Designing a minibinder for an archaeal DUF4258 protein

How do you cover a greasy patch when charged groups lie all around it? Burying hydrocarbon is generally favorable, but taking water away from a charge is costly unless a polar partner replaces it. That is the problem posed by our target, a DUF4258 domain-containing protein from Archaea.

Here is the target: MNVSKFEINIKRHALERAMQRGVTPDMIEATIYGGKIIKHAKNHLKFIKQYKNFKVICIDRIQGEKIIIVTIEVYKK

And here is the starting minibinder, 73 residues long: DEEEEEDEELLAELEAANPEAAAVARSMGFKKYRKTKRGRRLFRMRVRSMLELADDPEMMRRFLRWYERGRAQ

Backbone model:
Amino acid sequence: MNVSKFEINIKRHALERAMQRGVTPDMIEATIYGGKIIKHAKNHLKFIKQYKNFKVICIDRIQGEKIIIVTIEVYKK
Amino acid sequence: DEEEEEDEELLAELEAANPEAAAVARSMGFKKYRKTKRGRRLFRMRVRSMLELADDPEMMRRFLRWYERGRAQ
Repeated sequence: MNVSKFEINIKRHALERAMQRGVTPDMIEATIYGGKIIKHAKNHLKFIKQYKNFKVICIDRIQGEKIIIVTIEVYKK
Repeated sequence: DEEEEEDEELLAELEAANPEAAAVARSMGFKKYRKTKRGRRLFRMRVRSMLELADDPEMMRRFLRWYERGRAQ
């Protein structure tokens, strides 16, 4: 999948989660463009980036030419 | 040129909704990031995030502080 072809829209809820969980803008970008992509439904994706002591997960859906990130999660340890 | 016009239109949209955020976007992304494909991608993602928060001044200020701290790292 060529992620760079899509417009990335981050929903308010996902932005709030990132700020609450200490996820930086650089981590979000790295997760979307450099993370692993898991398809688990027709129009639903997860982007996963593993760091040393945690991982960042962007949960999203595809809508036309857009990837809409609906939430961002962090799992430590 | 055409991509530059699209960026200016996006910034104008943000300016109409939240002038403070537009000033930040112009200072951070306009000169530095748009020279490369990755930089333009980041710039557009950031401006669209600001537009998502444009009607909430408190959330916008928290977003801008969060962005500056993340960039400095």

The target offers nonpolar side chains at I10, L15, M19 and P25, among the charges of E7, R12, E16, D26 and E29. The binder meets them mainly with its third and fourth helices. All the structures and outcomes here are computed rather than measured, so real binding may differ. Each design makes one or more swaps in the best sequence so far, which we call the template.

Design 1. We begin with Y67L in helix 4, and predicted affinity rises. Leucine rests against the target's P25 just as tyrosine does, while the binder's R46 gains a salt bridge to the target's D26. A smaller nonpolar group apparently suffices at the proline and may let its neighbors settle differently. L67 enters the template.

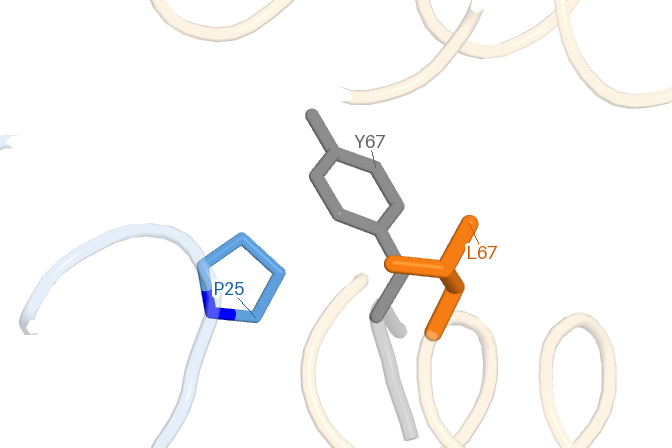
Y67L beside the target's P25, with the old side chain in gray, the new one in orange and the target in blue. Only one of the repeated predictions is pictured each time, with dashes for its possible hydrogen bonds; a bond that most other predictions lack is treated as absent in the text.

Design 2. D56K, in the loop between helices 3 and 4, gives a poorer predicted binder. Aspartate forms a salt bridge with the target's R12, whereas lysine puts a positive charge beside that arginine. Trading attraction for repulsion is the likely cost, and we keep D56.

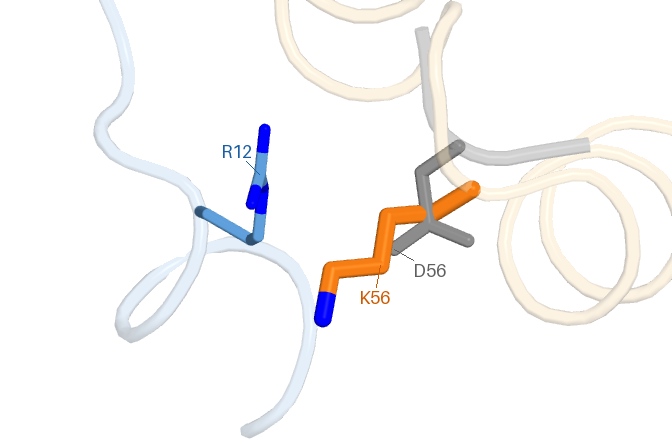
D56K next to the target's R12.

Design 3. At the same position, D56W is expected to reduce affinity sharply. Tryptophan cannot replace the ionic pairing with the target's R12. Its placement is too uncertain, however, for us to say what else contributes.

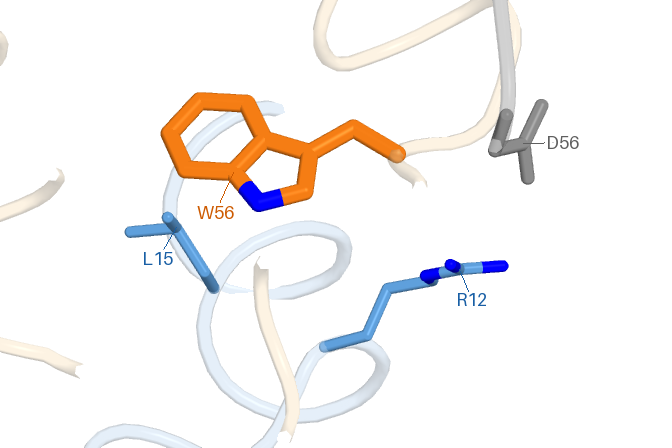
D56W with R12 and L15 of the target.

Design 4. With E52Q in helix 3, the modelled interface deteriorates. Glutamate lies against the target's K11, R12 and L15 and hydrogen-bonds to the backbone of R12. Glutamine is left with only a hydrogen bond from its own backbone to R12. Since the two side chains are similar in size, the charged carboxylate probably matters.

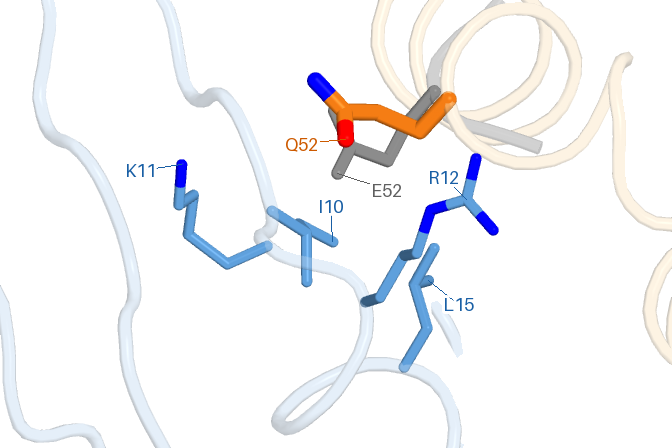
E52Q among the target's I10, K11, R12 and L15.

Design 5. R46W, also in helix 3, is computed to be favorable. Arginine's salt bridge to the target's D26 gives way to an indole that covers the target's I10, P25, I28 and E29 and hydrogen-bonds to E29. That glutamate loses its salt bridges to the binder's R38 and R41 but gains a hydrogen bond from the binder's Y33. Tryptophan seems to suit this mixed surface, burying carbon while offering the acid a partner. We carry W46 forward.

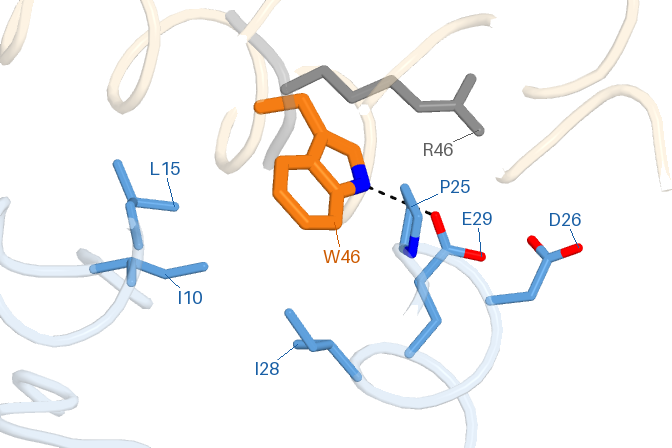
R46W with the target's I10, P25, D26, I28 and E29.

Design 6. R71H, near the end of helix 4, leaves predicted affinity about where it is. Salt bridges to the target's D26 and E29 are exchanged for contact with its P25 and a hydrogen bond to E29. The trade appears even, and the template retains arginine.

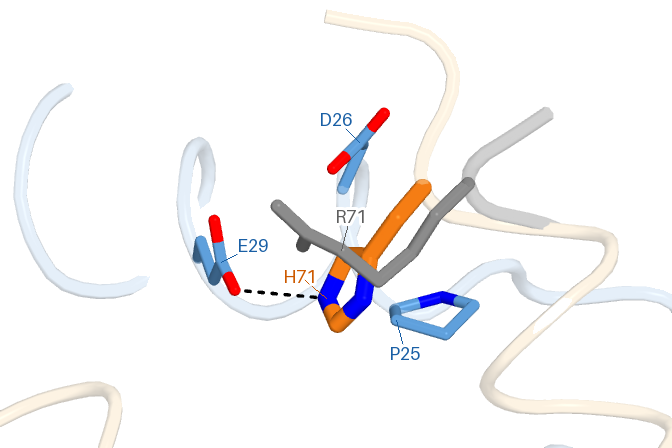
R71H near the target's P25, D26 and E29.

Design 7. Together, G29D, W46F and R62P make a poorer predicted binder. Phenylalanine still reaches the target's I10 and P25 but gives up I28 and E29, and it has no ring NH to donate. The binder's Y33 also lets go of E29. The binder's position 29, in helix 2, makes no lasting target contact, and position 62 only grazes the target's M19, though proline could strain helix 4. We cannot separate these effects.

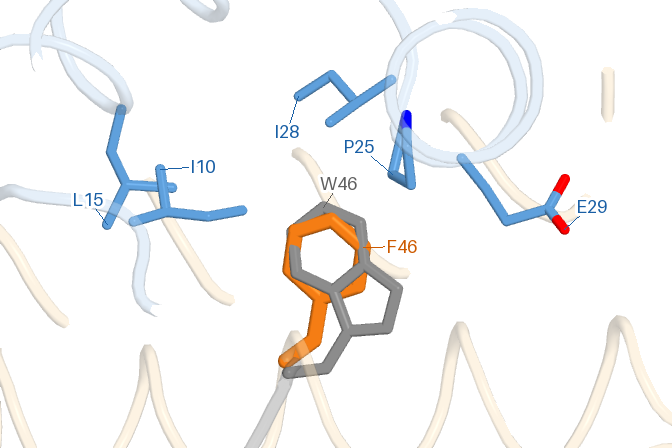
W46F facing the target's I10, P25, I28 and E29.

Design 8. Now take K32N, R38S and L53W: predicted affinity falls. In helix 3, W53 extends leucine's contacts with the target's R12 and L15 to E16 and M19, and S38 still meets the target's Y33. But the binder's S49 leaves L15, its E52 loses the hydrogen bond to the R12 backbone, and its loop position 32 loses salt bridges to the target's D26 and E29. The larger ring may displace its neighbors, although no swap is isolated here.

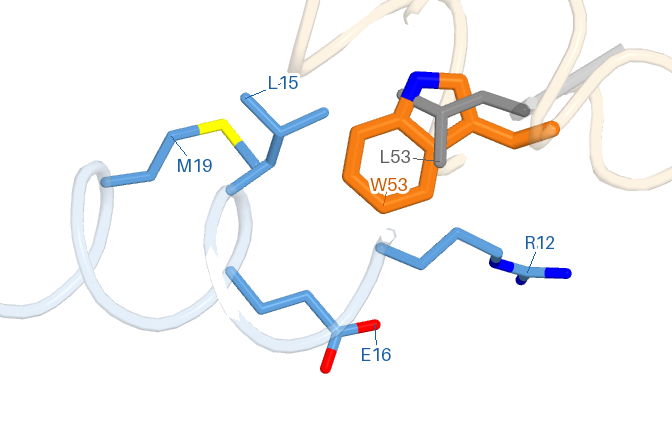
L53W against the target's R12, L15, E16 and M19.

Design 9. R38Y, W46V and S49V, all in helix 3, are computed to be strongly unfavorable. Positions 38 and 49 keep their respective target partners, Y33 and L15. V46, however, reaches only the target's P25, and the binder's Y33 loses its hydrogen bond to the target's E29. The space vacated by the indole is a plausible cause, though the other swaps may contribute.

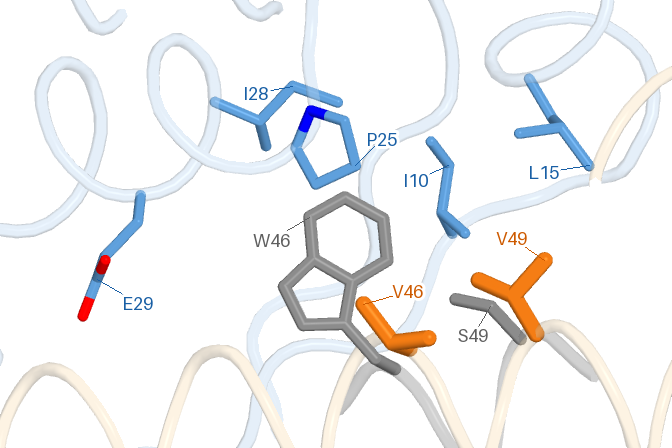
W46V and S49V with the target's I10, L15, P25, I28 and E29.

Design 10. When we combine W46F, M59L and R62P, the modelled interface deteriorates greatly. F46 holds on to the target's P25 alone, and the hydrogen bonds from binder positions 46 and 33 to the target's E29 disappear. In helix 4, L59 touches the target's R12 as well as E16, while P62 skims M19. This design shares W46F and R62P with design 7, which casts suspicion on both without telling them apart.

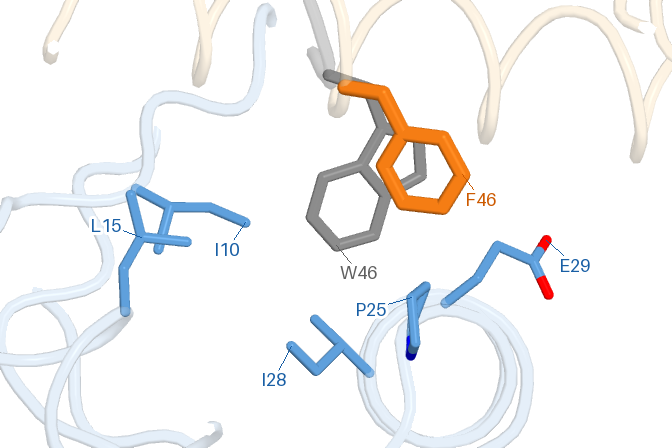
W46F alongside the target's I10, P25, I28 and E29.

Design 11. M59L on its own is computed to be neutral. Methionine contacts the target's E16, and leucine adds R12 to no evident benefit. So this swap alone is unlikely to explain design 10. The template stays as it is.

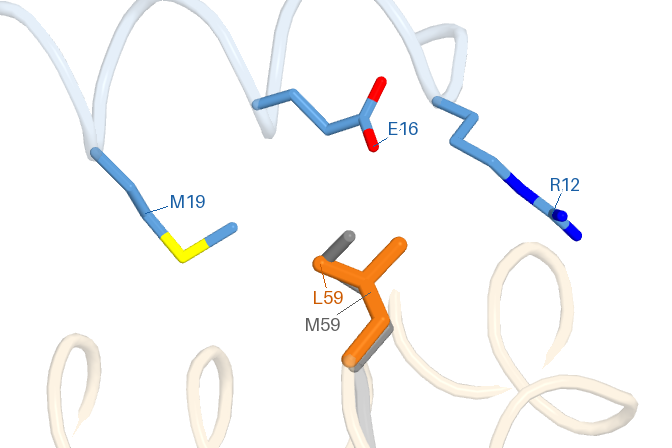
M59L beside the target's R12, E16 and M19.

Design 12. R62E reverses a charge in helix 4, and predicted affinity hardly moves. Glutamate sits more fully against the target's M19 than arginine does, but neither forms a salt bridge to the target, which may explain the indifference. R62 remains.

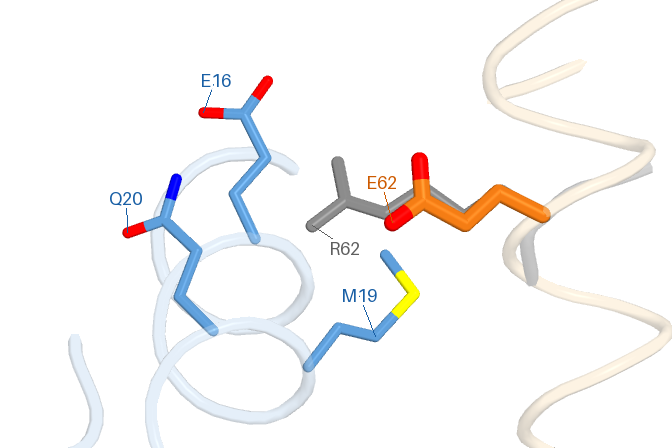
R62E near the target's E16, M19 and Q20.

Design 13. M60L, in the same helix, yields a comparable predicted binder. Neither side chain stays in contact with the target, so little change makes sense, and the swap is not kept.

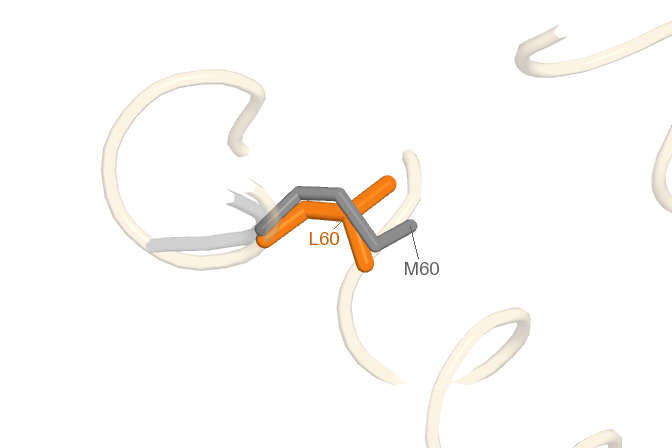
M60L, with no target residue close enough to draw.

Design 14. E52D is expected to have little effect on affinity. The shorter acid only brushes the target's R12, giving up the hydrogen bonds there and the contact with K11. Those losses do not explain an unchanged result. Set beside E52Q, it suggests that negative charge matters more here than exact reach. We stay with E52.

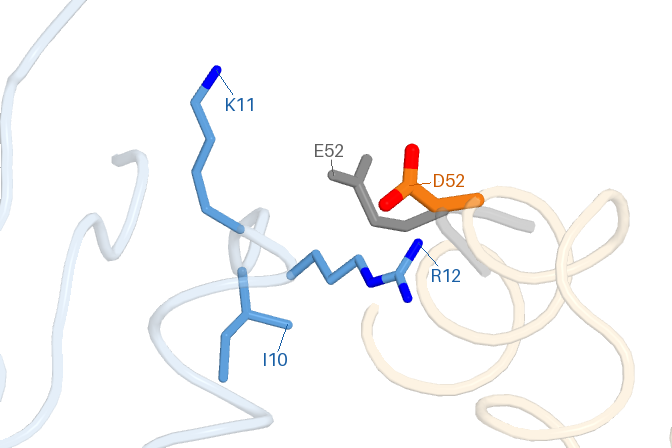
E52D with the target's I10, K11 and R12.

Design 15. E6I, K32G and M59L together are expected to enhance affinity. Position 6, in helix 1, has no lasting target contact either way. G32 gives up salt bridges to the target's D26 and E29, and L59 again adds the target's R12 to E16. The contacts do not account for the gain. Since M59L alone is neutral, the benefit presumably involves one or both other swaps, perhaps through the binder's own conformation. All three enter the template.

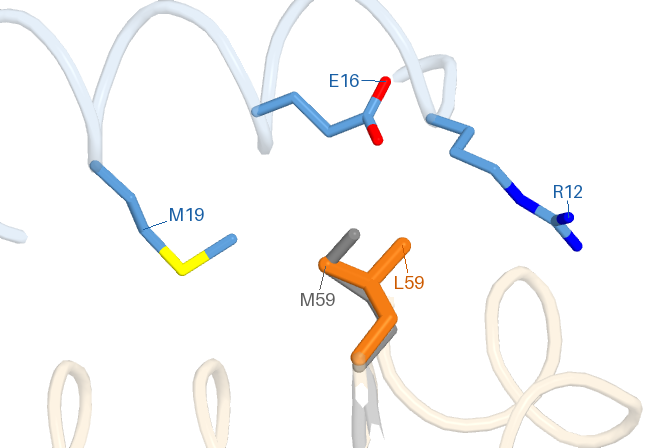
M59L facing R12, E16 and M19 of the target.

Design 16. With W66A, R71A and A72K, in and just beyond helix 4, predicted affinity falls. W66 spreads across the target's M19, V23, T24, P25 and I28 and hydrogen-bonds to the V23 backbone, whereas alanine scarcely reaches P25. Position 71 loses only glancing contacts in this template, and position 72 has no steady ones. Removing the indole is the likeliest cause, though it is not tested alone.

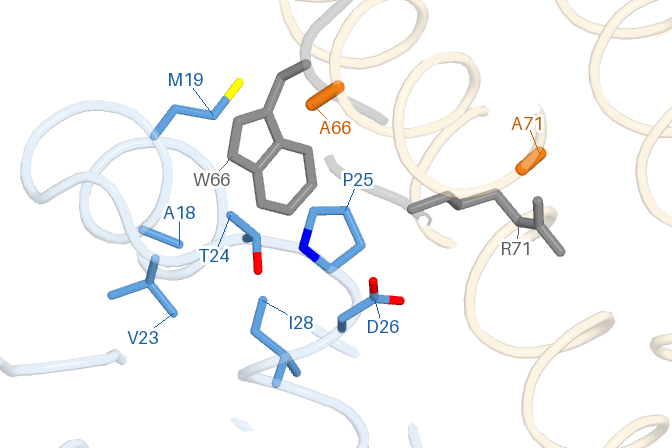
W66A and R71A with the target's M19, V23, T24, P25, D26 and I28.

The best overall is design 15, a far better predicted binder than the start, with a confidently modelled interface. It carries E6I, K32G, R46W, M59L and Y67L.

Here is its sequence: DEEEEIDEELLAELEAANPEAAAVARSMGFKGYRKTKRGRRLFRMWVRSMLELADDPELMRRFLRWLERGRAQ

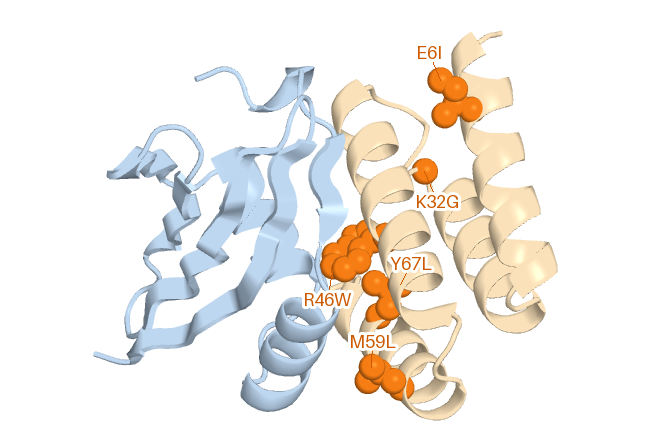
The final complex, with the target in pale blue, the binder in pale orange and the side chains that differ from the start as orange spheres.

So what does this target want? The predictions favor large rings that can also donate a hydrogen bond: the binder's W46 over the target's I10, P25 and I28, bonded to E29, and probably its W66, bonded to the target's V23 backbone. Nonpolar binder residues surround them, with M45 at the target's I10, L53 and F63 at L15, and L67 at P25. Near the target's R12, the predictions favor acids at binder positions 52 and 56, with D55 supplying a salt bridge, while the binder's R48 pairs with the target's E7.

They disfavor lysine or tryptophan at 56, glutamine at 52, and the combinations that shrink either tryptophan, enlarge 53 or put proline in helix 4. Salt bridges to the target's D26 and E29 look negotiable: on that side, the predictions favor covering the nonpolar surface while leaving E29 a hydrogen-bond partner.